# Reshaping a nanobody against an XRE family regulator

The target was an XRE family transcriptional regulator.

Target sequence: MTTSSRVKALLELTETDQNTFAAAFGMTTPQAMNNKLRRDSWSARDLAKAAALCGAKLAFILPDGSQLILAPDEE

Starting nanobody, numbered sequentially along the chain: QVQLVESGGGPVEAGGSLRLSCAASGRTSDIWLMAWFRQAPGKEREFLSVLFWQVGSTSIADSVKGRFTMSRDPAKITVYLQMNGLKPEDTAVYYCAALPPGGRLNAFDSSTYADWGQGTQVTVSS

The predicted pose of the binder on its target:
């Protein structure tokens, strides 16, 4: 189970176009995003940004079911 | 609902420059993407550029890369399209559009954008 497989699932579940997602990371070609997916090179900062771009949130799910949200860096 | 108002269009000589503005108002917390499209007579709406509001990055269509740049003023909730080296084939109505969170997210597909401005005419004479 790779982080990239989770990111792909995020895109599918949120109906986010992969080329749109790639553009938000400053990637101008589909190949650049495919390379990042292949290398599985996702920082926590990348994942928070990925969630935000797709209208989702990155969180720790605590033992009581509550969530600790990890937001992306503000501009 | 977000209201969008474009300005800055008009006639310009070939080789000239224009800067278009699009000011957003209303429920501006619902802005996820802002984009520029254009529509020449008899043609479909063409994607030009997008700004990803949450992260501030932009993407420019290959057809105008190197000539057009997109930027924003977040204090005024305004985006800009700087157009340099204008050519007669750039003649079109230029539209600003906004895409809210929660729906299908495709920056390049005009049908995903919920709010549109009225358009501003750019006419490039040879």
């Amino acid at each position: 189970m790779t982080t990239s497989s989770r990111v792909k699932a995020l895109l599918e579940l949120t109906e986010t176009d992969q080329n749109t997602f790639a553009a938000a990371f400053g990637m101008t070609t589909p190949q650049a995003m495919n390379n990042k997916l292949r290398r599985d090179s996702w920082s926590a900062r990348d994942l928070a940004k990925a969630a935000a771009l797709c209208g989702a949130k990155l969180a720790f799910i605590l033992p009581d079911g509550s969530q600790l949200i990890l937001a992306p860096d503000e501009e | 609902q977000v209201q969008l108002v474009e300005s800055g269009g008009g006639p310009v000589e070939a080789g000239g420059s224009l800067r278009l503005s699009c000011a957003a108002s209303g429920r501006t917390s619902d802005i996820w993407l802002m984009a520029w499209f254009r529509q020449a007579p008899g043609k479909e709406r063409e994607f030009l550029s997008v700004l990803f509001w949450q992260v501030g990055s932009t993407s420019i269509a290959d057809s105008v890369k190197g000539r057009f740049t997109m930027s924003r003023d977040p204090a005024k909730i305004t985006v800009y399209l700087q157009m340099n080296g204008l050519k007669p084939e750039d003649t079109a109505v230029y539209y600003c559009a906004a895409l809210p969170p929660g729906g299908r997210l495709n920056a390049f597909d005009s049908s995903t954008y919920a709010d549109w401005g009225q358009g501003t005419q750019v006419t490039v004479s040879s």

All structures and effects on binding described here are predictions from a computer model, not measurements.

## CDR3 and the helix carrying T20

The first mutant carried A107I in the nanobody's CDR3. A107 rested against the target's T20 and hydrogen-bonded to it through its backbone. The replacement was strongly disfavored by the calculation, and the mutant could not be placed reliably on the target. A branched side chain probably needed more room than this close approach allowed, so the starting design remained the template, the best design so far.

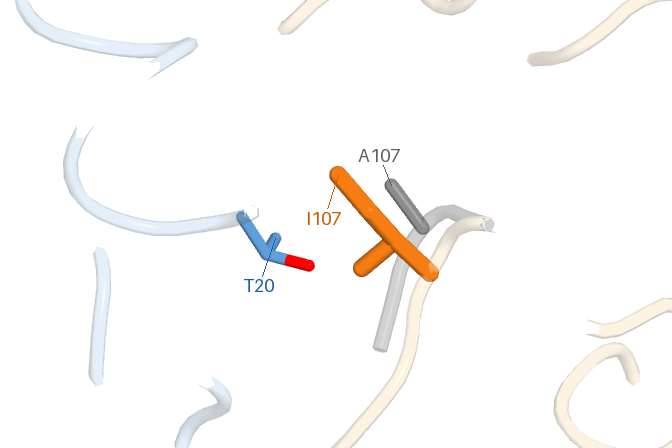
A107I beside target T20, overlaid on the template's pose, with the old side chain gray, the new one orange and target residues blue. The close-ups each come from a single predicted structure, whose polar contacts are dashed; the description keeps to bonds found in a majority of the models.

Next door, N106I replaced an asparagine that lay against the target's D17. Predicted binding was reduced, and the model settled on no dependable arrangement. A polar amide plausibly suited the charged aspartate better than a hydrocarbon did.

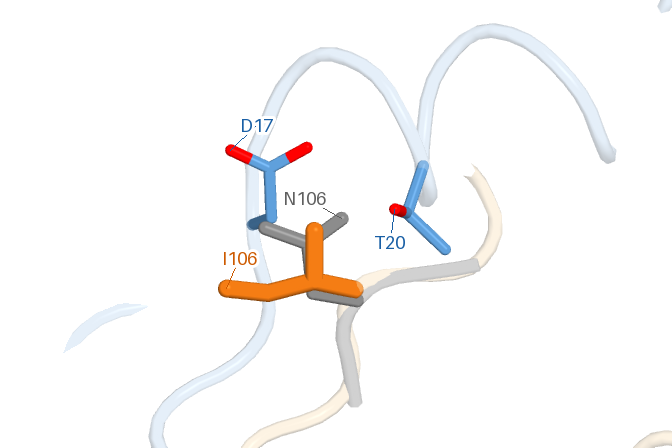
N106I with target D17 and T20.

F52V and F108W were tried together. F52, in CDR2, covered the target's T20, A23, A24 and L53, while F108, in CDR3, touched N19 and T20. This mutant ranked far lower, and its position on the target was uncertain. Valine may have left a gap, or tryptophan may have crowded the helix, but the two effects could not be separated.

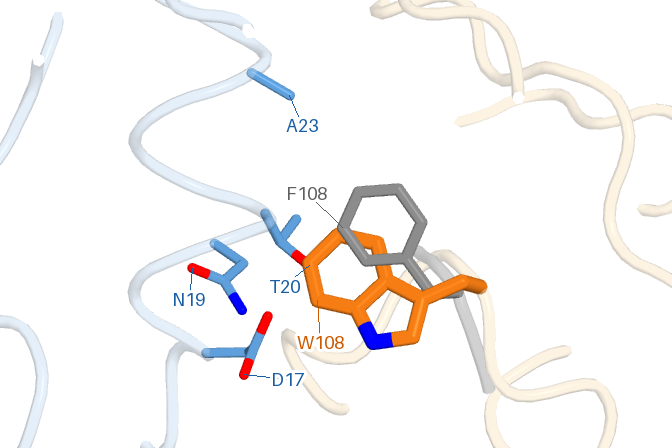
F108W overlaid on the template's pose, with target D17, N19, T20 and A23.

## Position 55 and the length of CDR3

V55I lengthened a CDR2 side chain that touched the target's K49. Predicted binding improved. Isoleucine kept that contact and also reached A24 and P72, suggesting that its extra carbon filled available nonpolar space. This mutant became the template.

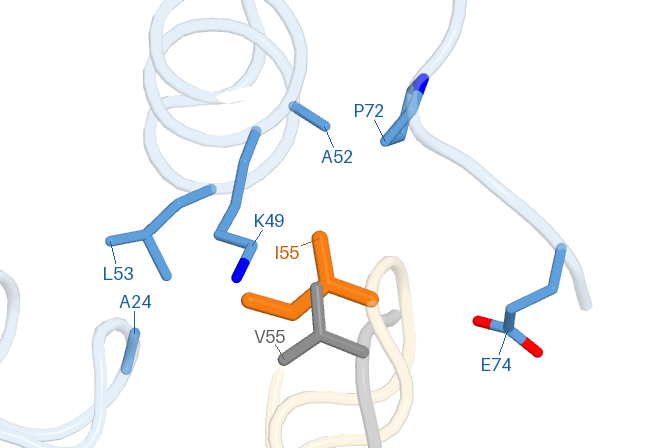
V55I among target A24, K49, A52, L53, P72 and E74.

T112V altered a residue late in CDR3 that had no lasting contact with the target. Predicted binding was essentially unchanged. Valine made no steady contact either, as might be expected of a similarly sized side chain away from the interface. The template kept T112.

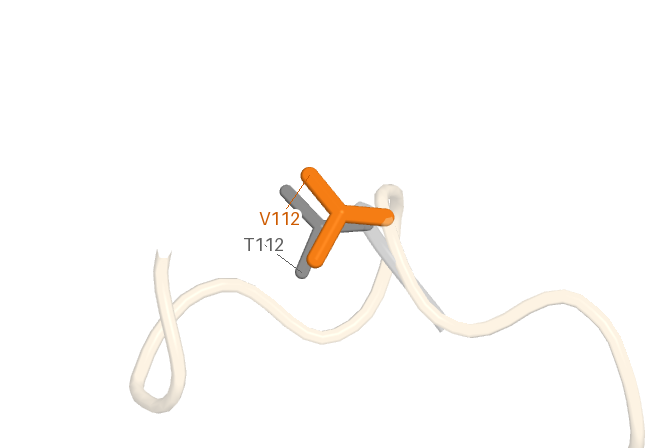
T112V, with no target residue near enough to show.

The next mutant combined L105A and N106V. L105 formed backbone-to-backbone hydrogen bonds with the target's E15 and D17 and leaned on T16, while N106 met D17. The pair was predicted to destabilize the complex greatly, and no trustworthy binding geometry emerged. Alanine could in principle make the same backbone bonds, but leucine's bulk may have held the loop in position. Valine also repeated the loss of polarity at 106, so either replacement could have contributed.

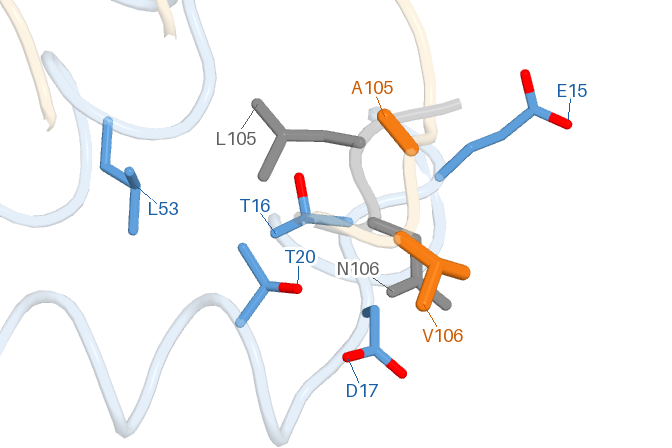
L105A and N106V overlaid on the template's pose, with target E15, T16, D17, T20 and L53.

A107E put a charged side chain on the residue that touched and hydrogen-bonded to the target's T20. It ranked far below the template, with no reliable placement. The nearby target D17 might have repelled glutamate, but size was the simpler explanation, since uncharged isoleucine had fared similarly.

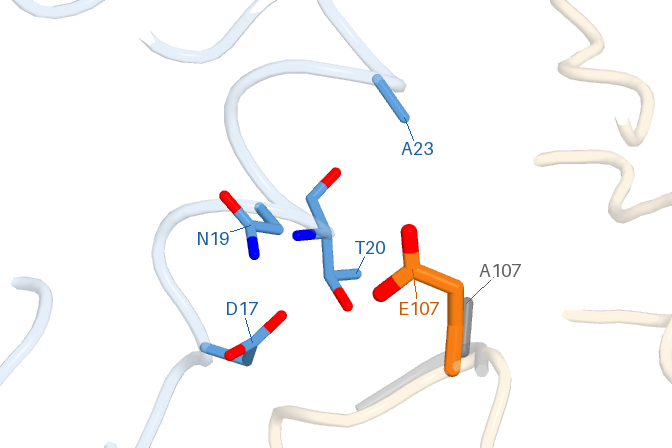
A107E overlaid on the template's pose, with target D17, N19, T20 and A23.

I55Y was paired with R104K. I55 contacted the target's A24, K49 and P72, whereas R104 in CDR3 only grazed E15. The calculation disfavored this mutant. Tyrosine retained K49 and P72 and reached L53 but lost A24, while lysine settled against E15. The ring may have fitted less neatly than isoleucine, although an effect of the lysine could not be excluded.

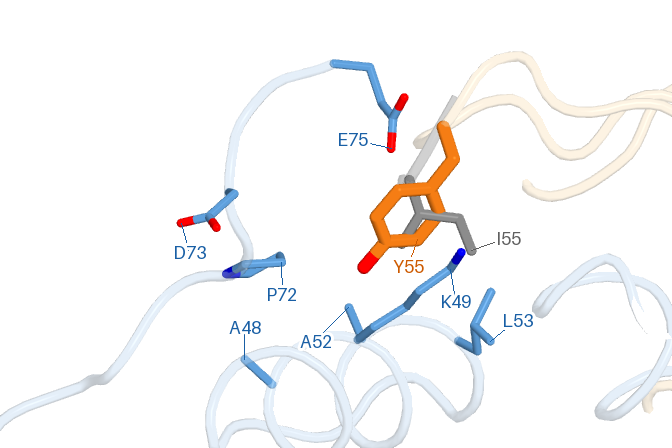
I55Y with nearby target residues including K49, A52, L53 and P72.

F108L exchanged the aromatic ring lying against the target's N19 and T20 for a smaller aliphatic group. Predicted binding was sharply reduced, and the model could not position the nanobody with confidence. Hydrophobicity alone seemed insufficient here, perhaps because the helix was better matched by phenylalanine's flat face.

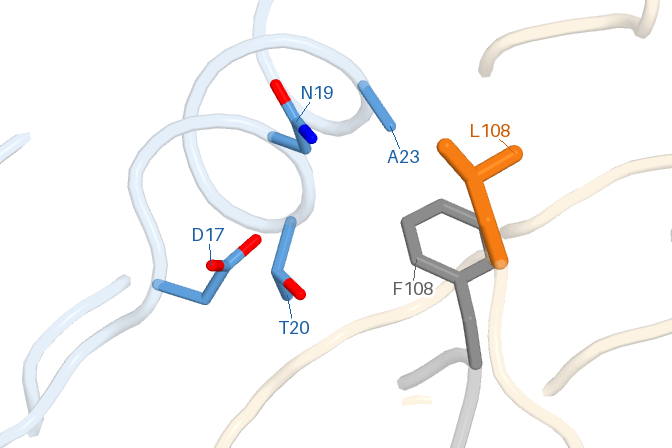
F108L with target D17, N19, T20 and A23.

## Along CDR2

S57Q lengthened a residue that hydrogen-bonded to the backbone of the target's A24. The mutant ranked about level with the template. Glutamine gave up the hydrogen bond but lay against A24 and G26, which may have been a roughly even trade. S57 stayed.

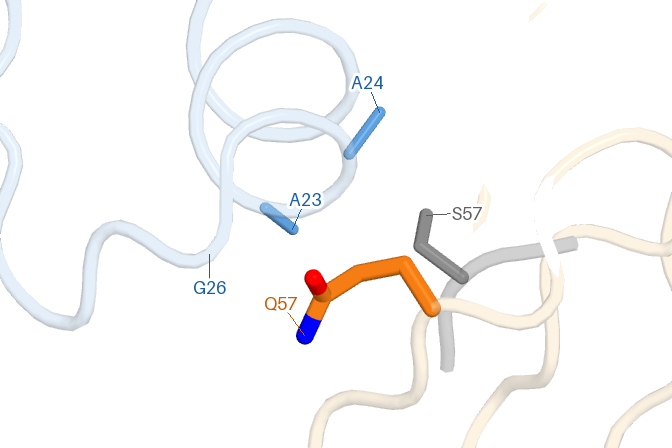
S57Q with target A23, A24 and G26.

W53S was then combined with T112V. Neither W53 nor T112 of the nanobody touched the target consistently. The pair was favored by the calculation, and both replacements entered the template. The new side chains also lacked steady contacts, but W32 in CDR1 gained one with the target's C54. Because T112V alone had been neutral, W53S was the likelier contributor, possibly by letting neighboring loops settle differently. Direct contacts did not explain the gain.

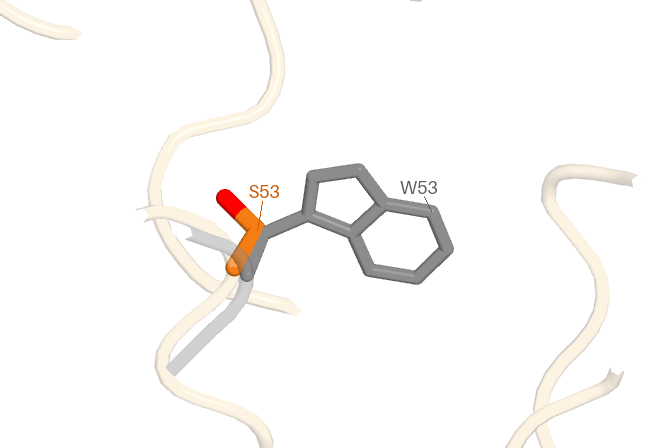
W53S, with no target residue within drawing range.

S59G removed a small side chain that only brushed the target's A23. Predicted binding was reduced, and the serine was kept. Glycine had no persistent contact with the target. So faint a lost contact hardly accounted for the result, and added backbone flexibility may have mattered more.

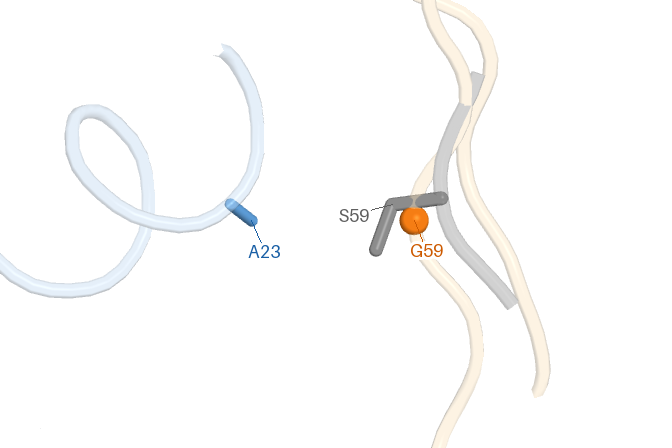
S59G with target A23.

## The loops around the target's T20 and C54

L105I moved the branch point of a side chain that now touched the target's T16 and L53, while its backbone bonded to E15 and D17. The calculation showed no clear preference. Isoleucine preserved those hydrogen bonds and the T16 contact and traded L53 for C54, while the nanobody's W32 stopped resting against L53 and C54. A hydrophobic residue of equal size apparently served about as well, and the template kept leucine.

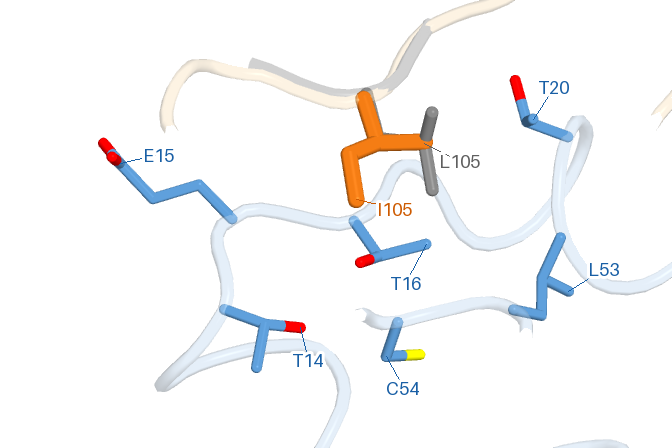
L105I with target T14, E15, T16, T20, L53 and C54.

F108L was tried again, now on the template containing S53 and V112, where F108 still met the target's N19 and T20. It ranked lower and was set aside. The nanobody shifted, leaving leucine only skimming A23. R104 gained a salt bridge and a backbone hydrogen bond to the target's E12, but W32 lost its contacts with C54 and G55, and L105 lost its hydrogen bond to E15. The ring therefore seemed to help hold the whole nanobody in register.

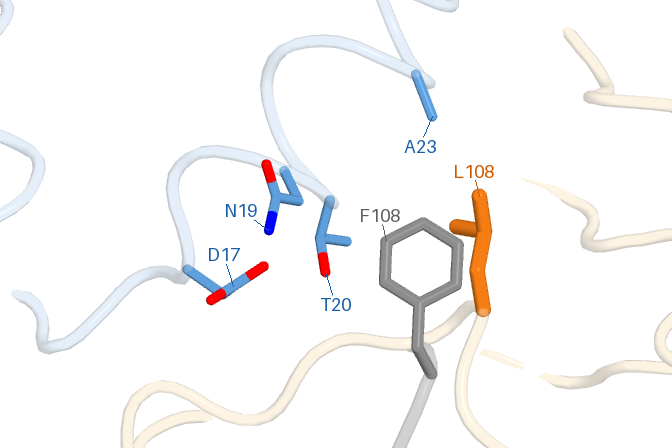
F108L with target D17, N19, T20 and A23.

W32L shrank the CDR1 tryptophan, which hydrogen-bonded to the backbone of the target's L53 and lay across L53, C54 and G55. The replacement was predicted to stabilize the complex and was carried into the template. Leucine touched only G55, but other contacts rearranged. The target's L53 now met I55 instead of F52 and L105, L105 reached T20, and framework residue K76 formed a salt bridge with the target's E74. Removing the bulky ring may have let the partners seat more comfortably, outweighing the lost hydrogen bond.

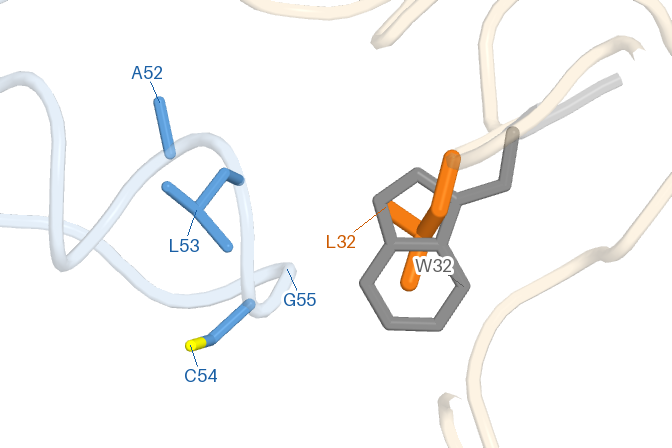
W32L with target A52, L53, C54 and G55.

F52V was next paired with L105I. F52 covered the target's T20, A23 and A24. L105 touched T16, T20 and C54 and kept its backbone bonds to E15 and D17. The mutant was heavily disfavored by the calculation and had no dependable docked structure. Suspicion fell on the loss of the F52 ring, since L105I had been tolerated earlier. That was on a different template, however, and F52V was never tested alone.

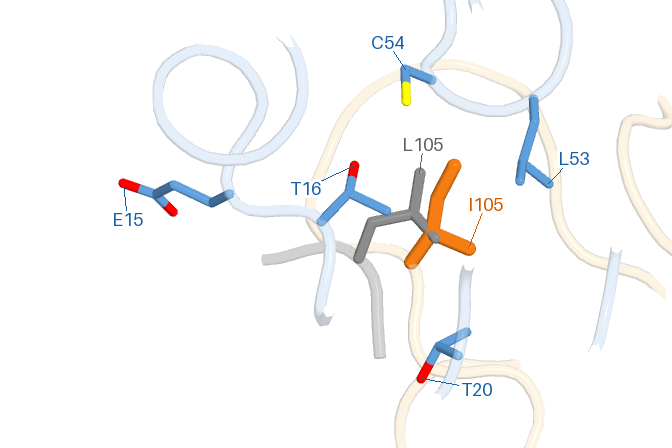
L105I overlaid by its neighbors on the target, E15, T16, T20, L53 and C54.

G103S added a side chain to a CDR3 glycine in faint contact with the target's T14 and E15. It ranked below the template and was not kept. Serine only brushed T14, and the target's L53 switched from I55 back to F52. Glycine may have permitted a loop shape less accessible to serine, though the contacts offered no clear explanation.

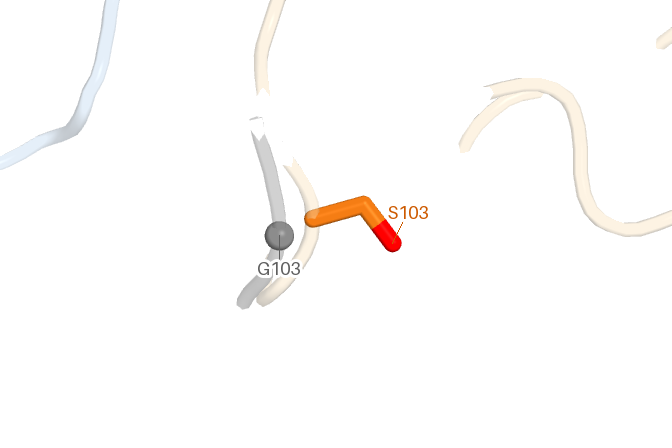
G103S, with no target residue close enough to appear.

## What this target wants from a binder

The best design was the W32L mutant, which also carried W53S, V55I and T112V. It ranked far above the starting nanobody, and its interface was predicted with confidence.

Final sequence: QVQLVESGGGPVEAGGSLRLSCAASGRTSDILLMAWFRQAPGKEREFLSVLFSQIGSTSIADSVKGRFTMSRDPAKITVYLQMNGLKPEDTAVYYCAALPPGGRLNAFDSSVYADWGQGTQVTVSS

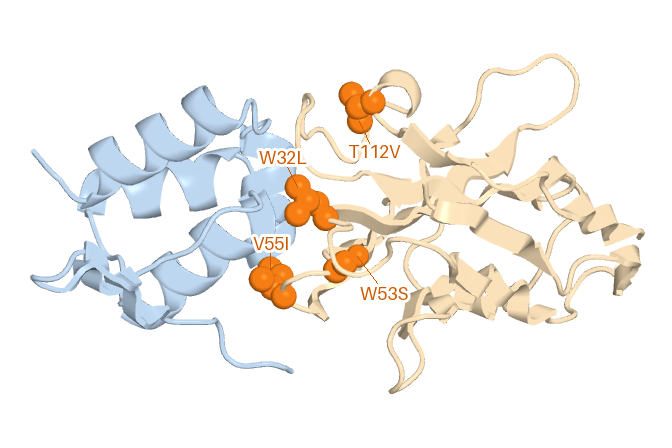
The final complex, with the target pale blue, the nanobody pale orange and the side chains that differ from the start as orange spheres.

The predictions favored a close fit around the target's T20, supplied by the nanobody's F52, L105, A107 and F108. They preferred a small residue at 107, phenylalanine at 108 and probably an aromatic ring at 52. Position 105 accepted leucine or isoleucine, with its backbone bonded to the target's E15 and D17. Polar asparagine at 106 suited D17.

Toward the target's K49 to G55 stretch, the calculation favored medium-sized aliphatic side chains: isoleucine at nanobody position 55 and leucine at 32. Serine at 53 appeared helpful alongside valine at 112, while position 57 tolerated serine or glutamine.

The replacements to avoid, on these predictions, were larger residues at 107, leucine at 108, a branched hydrocarbon at 106, glycine at 59 and serine at 103. Valine at 52, tyrosine at 55, lysine at 104, alanine at 105 and tryptophan at 108 were also suspect, though each was tested only in a pair. Overall, the predictions favored preserving the contacts around T20 and adjusting side-chain size at the edges of the interface.